# Stepwise changes to a nanobody directed at a PqqD family protein

The target is the PqqD family protein (HPr-rel-A system) of Neptunomonas qingdaonensis.

Target sequence: MCLINMVDDSSSVFYSSVINMSTALVSIFDDMAVVHEPECDKVRVLSKSVVTVLDYLNRGNKAEDQMLELIGKYCLSLSVHEKNQDESKAYLQHLIEQGIIKKLHDSL

Starting nanobody, numbered sequentially along the chain: QVQLVESGGGLVQPGRSLRLSCAASGYISDFWSMAWYRQAPGKQRELVASIYLLGLTEYADSVKGRFTISRDNGKNTVYLQMNSLKPEDTAVYYCNVLRRNYWGQGTQVTVSS

The predicted pose of the binder on its target:
């Protein structure tokens, strides 16, 4: 029910949230959040950084360069001198593997 | 039950500034991602600026560099600082909770010489 299959092989790659943040129940604690999806009774413990990313995606799908910039700044706390697309790409892939973000093949 | 109250609108001359406030009343666990919208007469409501949980901001192209959204978490208040106002900024301004469909009643901004 909350599971979404992803297939892509397009030059236009976009990302969306697997979690419907408009309906999720979110409780914020210090640097963490408990996110409850009532429709499938799934509960996750996520960082505030990941919640920020999901809220951003909830407003509309985002391109890879937007995702990498966001992840580098808020999830990895990368400075200008430490910006490294490889770390941001690995983190994005990790979120996809965790079933939190999905990759879309879409013309927009 | 939950109320959003916009304030700070008014009539100003072009080139002047205004600061809008949006205060939320009651307990609101989900008011981390907030936005300002505006609606001019005869036009669709449009997104002006948004602010997310960790302070990420986004702006409509028409207001970039002139408007600044900010938040005071201690007071459950979101602000819109509007500099270098133009006649085309004339509209009713609404705040909104991005994760929910909660809206205030709006505050009128009129920019006219």
């Amino acid at each position: 029910m909350c599971l979404i299959n992803m297939v892509d092989d397009s030059s236009s790659v976009f990302y969306s949230s697997v979690i419907n943040m408009s309906t999720a129940l979110v409780s914020i604690f210090d640097d963490m959040a408990v996110v409850h999806e009532p429709e499938c009774d799934k509960v996750r413990v996520l960082s505030k950084s990941v919640v920020t990313v999901l809220d951003y995606l909830n407003r509309g799908n985002k391109a890879e360069d937007q995702m990498l910039e966001l992840i580098g700044k808020y999830c990895l706390s990368l400075s200008v001198h430490e910006k490294n697309q490889d770390e941001s790409k690995a983190y994005l892939q990790h979120l996809i593997e965790q079933g939190i973000i999905k990759k879309l093949h879409d013309s927009l | 039950q939950v109320q959003l109250v916009e304030s700070g609108g008014g009539l100003v001359q072009p080139g002047r500034s205004l600061r809008l406030s949006c205060a939320a009343s009651g307990y609101i666990s989900d008011f981390w991602s907030m936005a300002w919208y505006r609606q001019a007469p005869g036009k669709q409501r449009e997104l002006v600026a948004s602010i997310y949980l960790l302070g990420l901001t986004e702006y409509a192209d028409s207001v970039k560099g002139r408007f600044t959204i900010s938040r005071d978490n201690g007071k459950n208040t979101v602000y819109l600082q509007m500099n270098s106002l133009k006649p085309e900024d004339t509209a009713v301004y609404y705040c909104n909770v991005l994760r929910r469909n909660y809206w205030g009643q709006g505050t009128q901004v009129t920019v006219s010489s």

The structures and binding effects described here, however plausible, are computed predictions rather than measurements.

Step 1. Once leucine 56 is changed to tyrosine in CDR2, the nanobody is predicted to become a weaker binder. The leucine rests against target Tyr56, Leu70 and Tyr74, and its backbone hydrogen-bonds to Tyr74. The variant cannot be placed reliably on the target, so its contacts are unknown, but a large polar ring may fit this hydrophobic patch poorly. The starting design remains the running best.

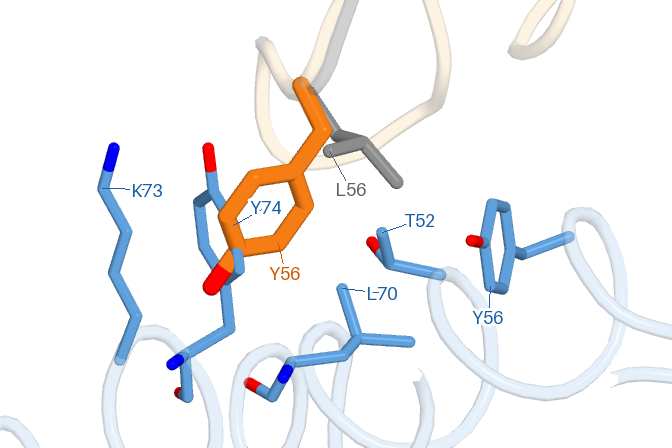
Leucine 56 to tyrosine, overlaid on the earlier pose, with the old side chain gray, the new one orange and target residues, including Tyr56, Leu70 and Tyr74, blue. In every panel, a dashed line is a polar contact in that particular model; the discussion ignores those that don't recur across predictions.

Step 2. Against the target, the serine 29 to tyrosine form is predicted to perform far worse than the running best. This CDR1 serine only grazes target Val26, and the variant has no dependable binding geometry. So slight a contact does not explain the loss, although the added bulk may disturb the loop in this pose. Serine stays.

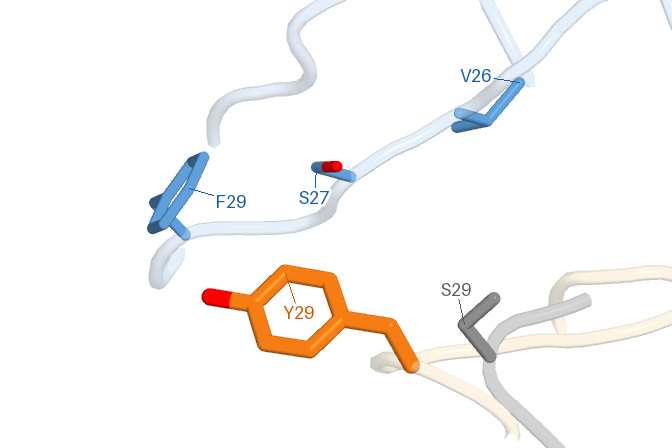
Serine 29 to tyrosine, with target Val26, Ser27 and Phe29.

Step 3. Following the change of arginine 100 to threonine, the modelled complex is much less stable. From CDR3, the arginine hydrogen-bonds to the backbone of Ser22 and Ala24 in a target loop. No reliable pose emerges with threonine, which is probably too short to make those bonds. Arginine is retained.

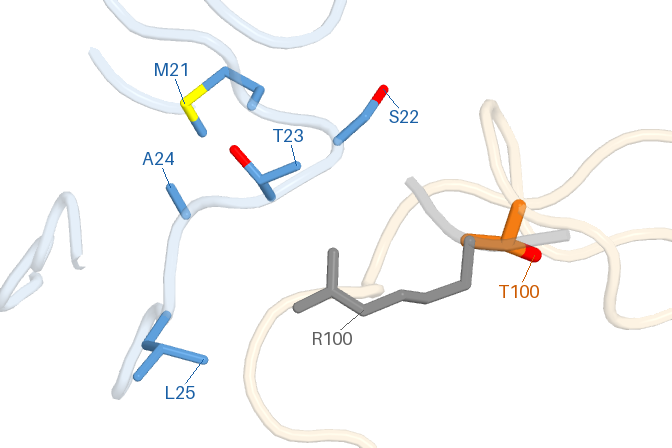
Arginine 100 to threonine, overlaid on the earlier pose, with target Met21 through Leu25.

Step 4. Changing leucine 54 to serine makes the nanobody a much weaker binder in the prediction. This CDR2 leucine lies against target Lys48, Ser49, Thr52 and Tyr74, all helical, with a backbone hydrogen bond to Thr52. The variant's placement is uncertain. Serine could in principle keep a backbone bond, so the missing hydrophobic surface is the likelier cause. The change is dropped.

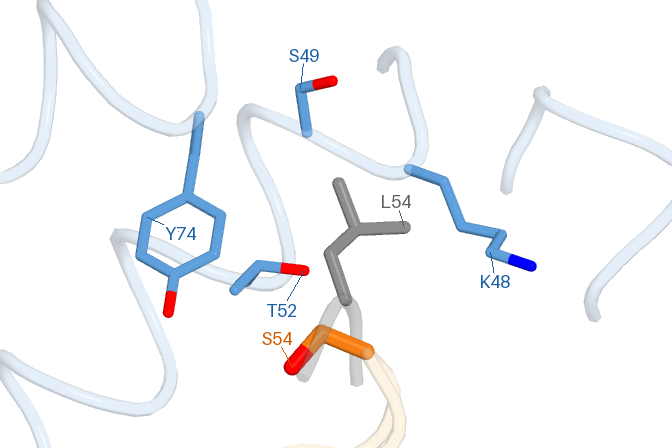
Leucine 54 to serine, with target Lys48, Ser49, Thr52 and Tyr74.

Step 5. The form combining tryptophan 32 to tyrosine, leucine 98 to asparagine and arginine 99 to tyrosine is predicted to perform far better than the running best. In CDR1, Trp32 leans on target Ile28, whereas Tyr32 meets target Val26 and hydrogen-bonds to the backbone of Ala24 and Val26. In CDR3, Leu98 contacts target Arg59, whereas Asn98 contacts target Ser22 and hydrogen-bonds to Asp55. Tyr99 only brushes target Ser22, giving up the arginine's salt bridge to Asp55, packing on Val26 and bonds to the Met21 and Ala24 backbone. The pose shifts: binder Phe31 gains target Met21, Val26 and Ile28, while binder Leu53 and Leu54 lose target Val51 and Thr52, respectively. The new hydrogen bonds may outweigh the losses, but no single change can be credited. All three are carried forward.

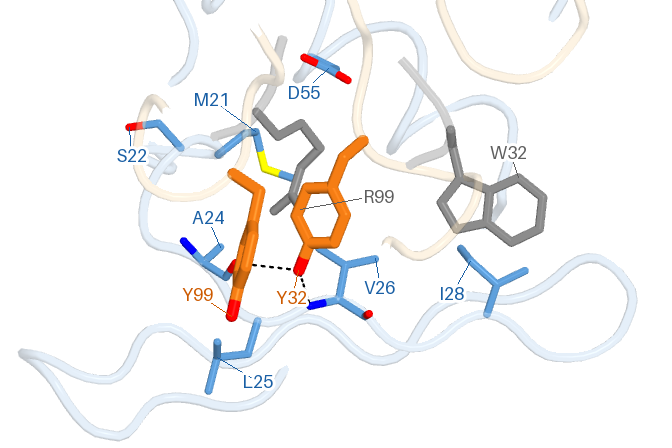
Tryptophan 32 to tyrosine and arginine 99 to tyrosine, with target Met21, Ser22, Ala24, Val26, Ile28 and Asp55.

Step 6. Following the changes of tyrosine 52 to phenylalanine, leucine 56 to phenylalanine and asparagine 98 to glutamate, the computed complex is much less stable. In the running best, binder Tyr52 lies across target Asp55, Tyr56 and Arg59, binder Leu56 occupies the hydrophobic patch, and binder Asn98 bonds to target Asp55. The variant has no trustworthy pose. Repulsion between the glutamate and target Asp55 is plausible, but cannot be separated from the effects of the two phenylalanines. None is kept.

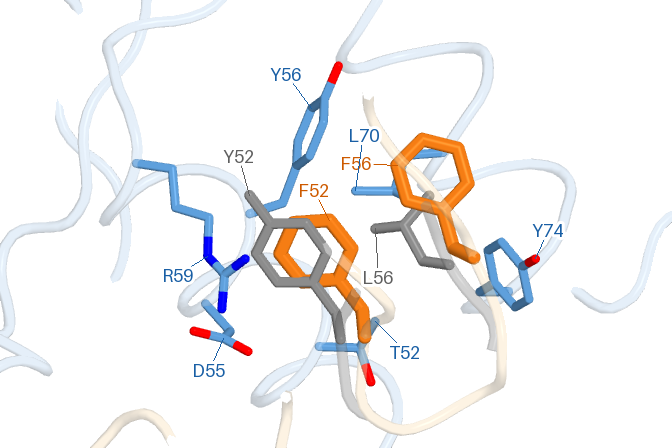
Tyrosine 52 and leucine 56, each to phenylalanine, with target Asp55, Tyr56, Arg59, Leu70 and Tyr74.

Step 7. Once serine 29 is changed to tyrosine in the current running best, predicted binding is neither tighter nor weaker. The serine skims target Val26 and Ile28, and the tyrosine makes no lasting contact. Binder Phe31 loses target Met21, Val51 and Asp55 without evident cost. The contrast with step 2 suggests that tolerance of bulk here depends on the surrounding residues and pose. The change is not adopted.

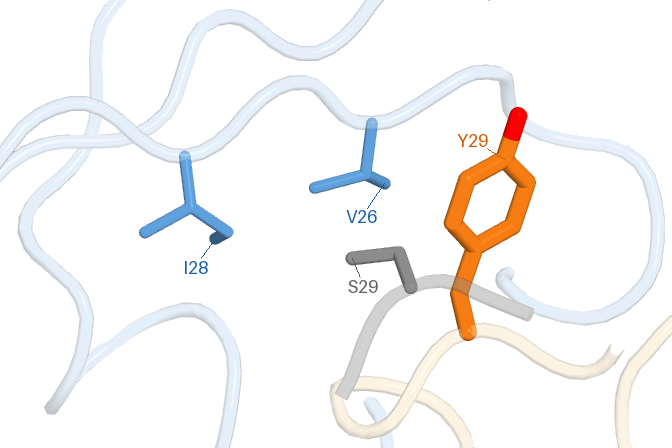
Serine 29 to tyrosine, with target Val26 and Ile28.

Step 8. Against the target, the asparagine 98 to leucine form is expected to perform far worse than the running best. This reversion removes the amide that touches target Ser22 and bonds to Asp55, and the pose becomes uncertain. It isolates one part of step 5: alongside binder Tyr32 and Tyr99, asparagine is strongly preferred, perhaps because leucine's side chain cannot donate a hydrogen bond. Asparagine stays.

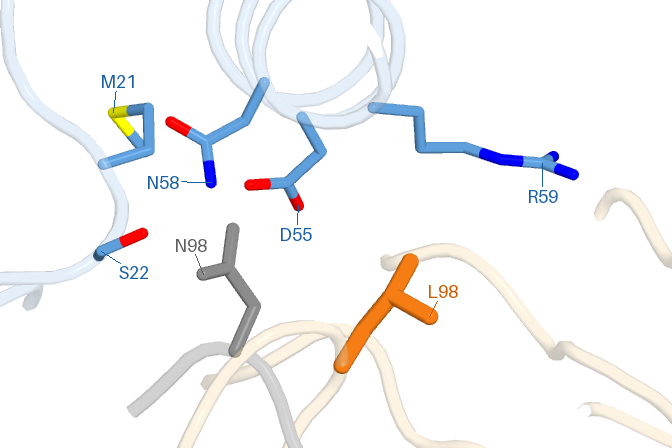
Asparagine 98 to leucine, with target Ser22, Asp55, Asn58 and Arg59.

Step 9. Following the change of leucine 56 to tyrosine, now in the newer background, the modelled complex is much less stable. The ring keeps the leucine's contacts with target Tyr56, Leu70 and Tyr74 but loses Thr52. Binder Glu58 and Asn98 gain hydrogen bonds, yet binder Tyr32 lets go of target Val26, and binder Leu54 of target Ser49. Together with step 1, this suggests that the patch accepts tyrosine only at a cost to the overall fit. Leucine is retained.

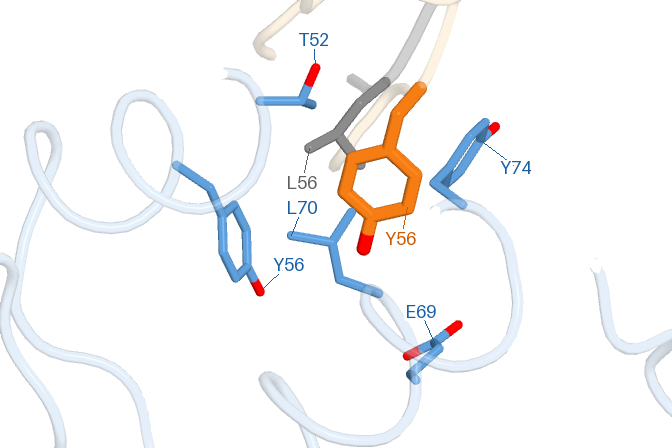
Leucine 56 to tyrosine, with target Thr52, Tyr56, Leu70 and Tyr74.

Step 10. With tyrosine 52 changed to histidine, the nanobody is predicted to become a much weaker binder. The CDR2 tyrosine covers target Asp55, Tyr56 and Arg59, while the variant cannot be positioned with confidence. The smaller, more polar imidazole probably covers this helix face less well. The change is discarded.

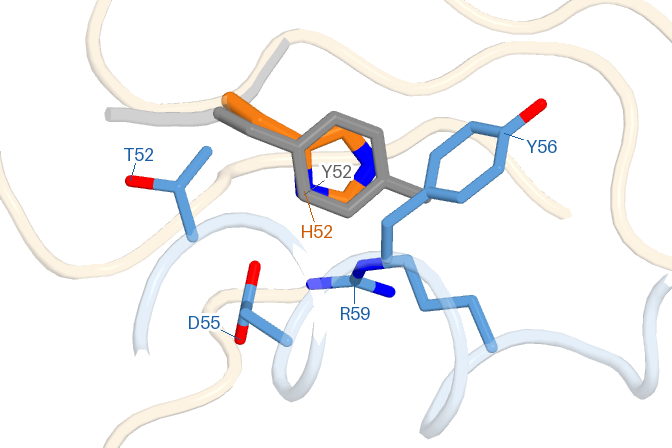
Tyrosine 52 to histidine, with target Thr52, Asp55, Tyr56 and Arg59.

Step 11. The glutamate 58 to aspartate form is predicted to perform better than the running best. The CDR2 glutamate rests on target Tyr56 and forms a salt bridge with Lys62, whereas the shorter aspartate only just reaches target Tyr56. These local losses do not explain the gain, which may come from a rearrangement of CDR1. Binder Asp30 now contacts target Ile28 and bonds to its backbone, binder Tyr32 bonds to the target Met21 backbone, and binder Phe31 leaves target Met21, Val26 and Ile28. Aspartate is carried forward.

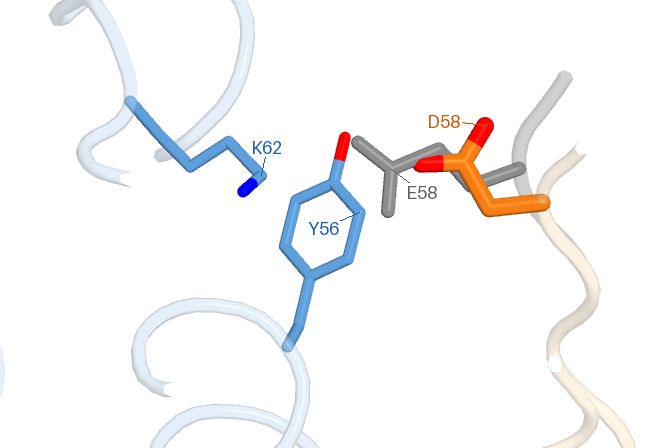
Glutamate 58 to aspartate, with target Tyr56 and Lys62.

Step 12. Following the change of leucine 53 to serine, the computed complex is less stable. This CDR2 leucine sits against target Lys48 and Val51, with a backbone bond to Thr52, while serine only grazes target Lys48 and Thr52. Binder Phe31 and Ser33 gain contacts, but the CDR1 bonds acquired in step 11 disappear. Leucine's nonpolar bulk may help hold both loops in register, and the running best keeps it.

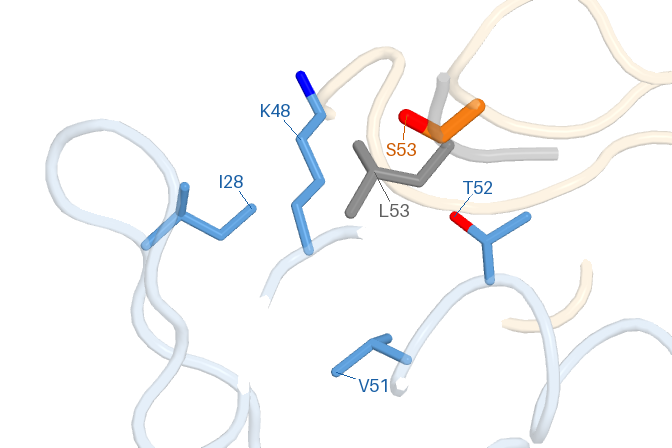
Leucine 53 to serine, with target Ile28, Lys48, Val51 and Thr52.

Step 13. Once aspartate 30 to leucine, methionine 34 to glutamate and leucine 56 to valine are introduced together, predicted binding is much weaker. Binder Leu30 loses the aspartate's hold on target Ile28, and position 34 stays at the edge of target Arg59. Binder Val56 reaches only target Tyr74, leaving Thr52, Tyr56 and Leu70. Binder Leu53 and Leu54 gain some packing, but hydrogen bonds to target Thr52 and Arg59 are lost. Positions 30 and 56 both plausibly contribute, though no change is isolated. All are dropped.

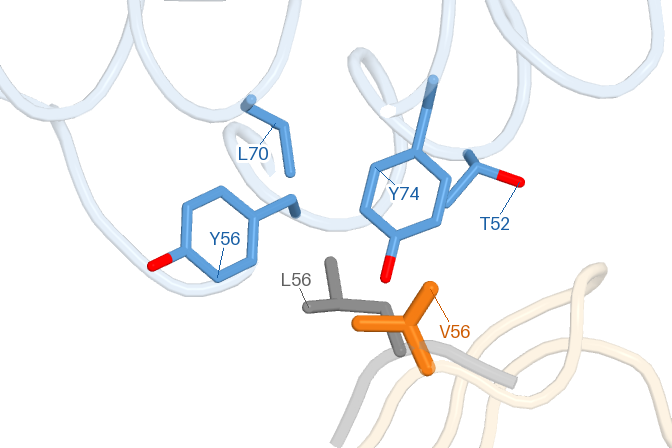
Leucine 56 to valine, with target Thr52, Tyr56, Leu70 and Tyr74.

Step 14. Against the target, the alanine 35 to glutamine form is computed to perform far worse than the running best. The alanine, at the end of CDR1, lightly touches target Arg59, and glutamine finds no persistent partner. Binder Phe31 gains packing, but binder Asp30 and Tyr32 lose their bonds to the target backbone. The effect seems indirect, perhaps through crowding at the base of the loop. Alanine stays.

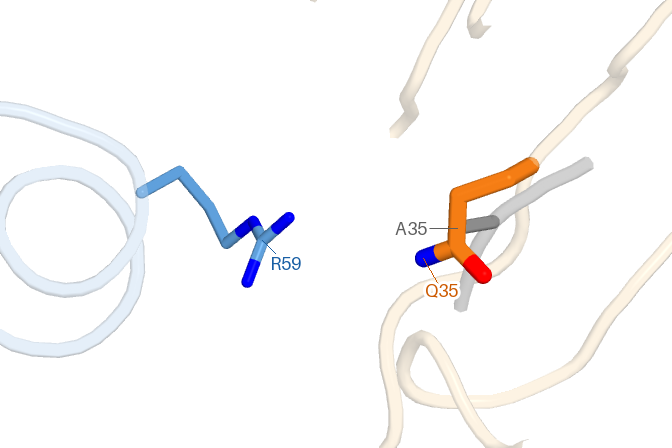
Alanine 35 to glutamine, with target Arg59.

Step 15. Following the changes of serine 29 to phenylalanine, leucine 53 to serine and tyrosine 99 to glutamine, the modelled complex is much less stable. Binder Ser29 has no regular partner, but Tyr99 has become central: it lies among target Met21, Ser22, Asp55, Asn58 and Arg59 and hydrogen-bonds to Asp55, Asn58 and Arg59. The variant yields no reliable pose. Serine at 53 is already unfavorable alone, and losing the tyrosine may add to that, though the shares are unknown. The running best is unchanged.

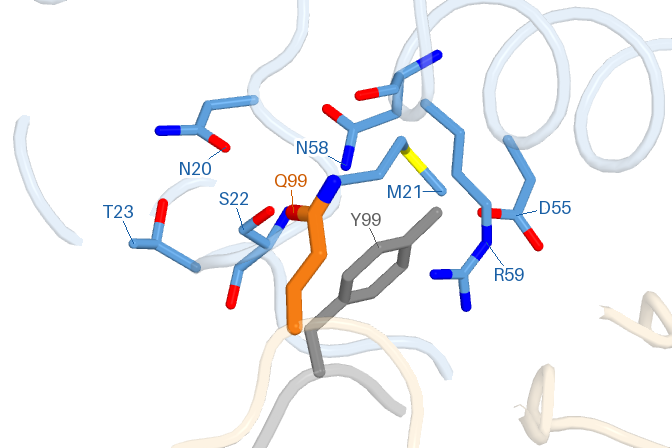
Tyrosine 99 to glutamine, overlaid on the earlier pose, with target Met21, Ser22, Asp55, Asn58 and Arg59.

Step 16. Changing tyrosine 32 to methionine is predicted to give a much weaker binder. The tyrosine contacts target Met21, Val26 and Asp55 and bonds to the Met21 backbone, whereas methionine holds no contact consistently. Binder Ser33 and Asn96 gain bonds to target Arg59, but binder Ser50 loses that residue and binder Asp30 loses target Ile28. A flexible thioether apparently cannot replace the rigid ring and its hydroxyl. Tyrosine is retained.

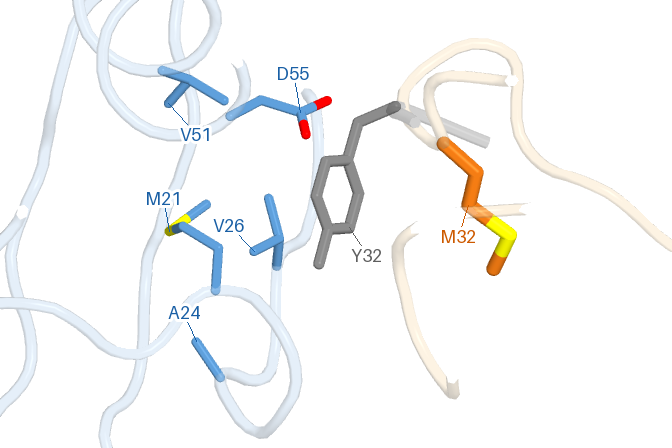
Tyrosine 32 to methionine, with target Met21, Ala24, Val26, Val51 and Asp55.

Step 17. The phenylalanine 31 to isoleucine form is expected to perform better than the running best. By this stage the CDR1 phenylalanine has no stable contact with the target. Isoleucine just brushes target Ile28, and binder Leu53 gains packing against the same residue. The smaller aliphatic side chain may let these hydrophobic groups draw together. The change is carried forward.

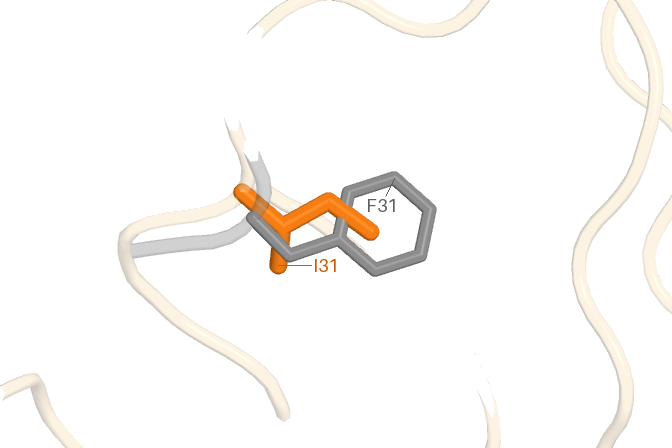
Phenylalanine 31 to isoleucine, with no target residue near enough to be drawn.

Step 18. Following the change of tyrosine 99 to isoleucine, the predicted complex is much less stable. Isoleucine still meets target Ser22, Asn58 and Arg59, but loses Met21, Asp55 and all the tyrosine's hydrogen bonds. Binder Ser50 also loses target Arg59. New CDR1 contacts with target Leu25, Val26 and Val51 do not compensate, which suggests that this polar site needs reach and hydrogen bonding as well as packing. Tyrosine stays.

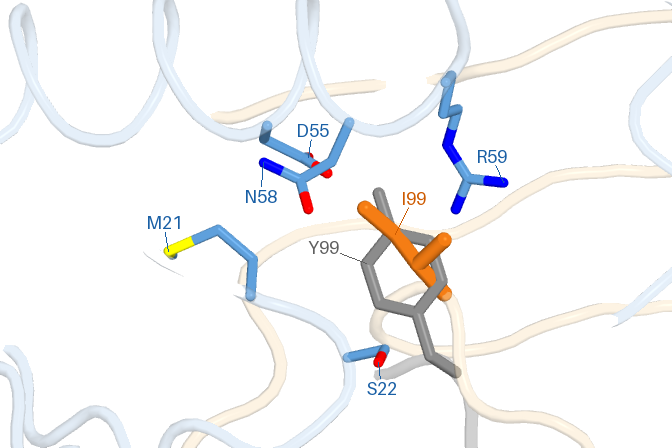
Tyrosine 99 to isoleucine, with target Met21, Ser22, Asp55, Asn58 and Arg59.

The best design overall comes from step 17. It carries phenylalanine 31 to isoleucine, tryptophan 32 to tyrosine, glutamate 58 to aspartate, leucine 98 to asparagine and arginine 99 to tyrosine. It is predicted to bind far better than the starting nanobody, and its interface is modelled with confidence.

Final sequence: QVQLVESGGGLVQPGRSLRLSCAASGYISDIYSMAWYRQAPGKQRELVASIYLLGLTDYADSVKGRFTISRDNGKNTVYLQMNSLKPEDTAVYYCNVNYRNYWGQGTQVTVSS

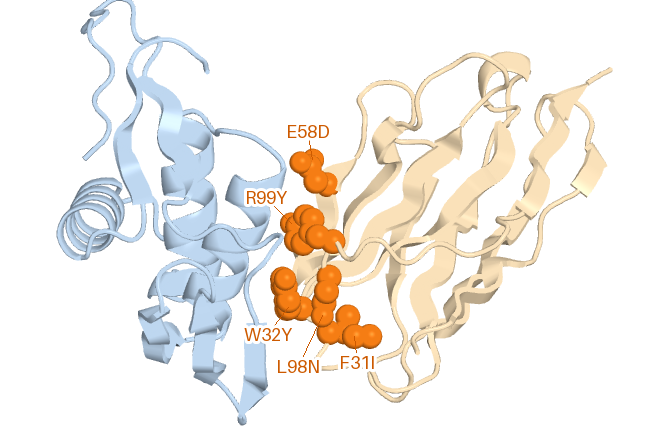
The whole final complex, with the target pale blue, the binder pale orange and side chains that differ from the start as orange spheres.

For this target, the predictions favor a binder that surrounds target Asp55 and Arg59 with aromatic rings and hydrogen-bonding groups. Tyrosines at binder positions 32, 52 and 99 carry this region, supported by Ser33, Ser50 and framework Tyr37, with asparagine preferred over leucine at 98. They also favor bonds to the target backbone between Met21 and Ile28, supplied by binder Asp30, Tyr32 and the long Arg100. Leucines suit binder positions 53, 54 and 56, which cover the target surface around Lys48, Val51, Tyr56, Leu70 and Tyr74. At the margins, the smaller Ile31 and Asp58 are preferred in the binder, apparently for indirect reasons.

The predictions disfavor serine at binder positions 53 or 54, tyrosine at 56, glutamine at 35 and threonine at 100. They likewise argue against trading the interface tyrosines for side chains that lack the phenol ring, as seen with methionine at 32, histidine at 52 and isoleucine at 99.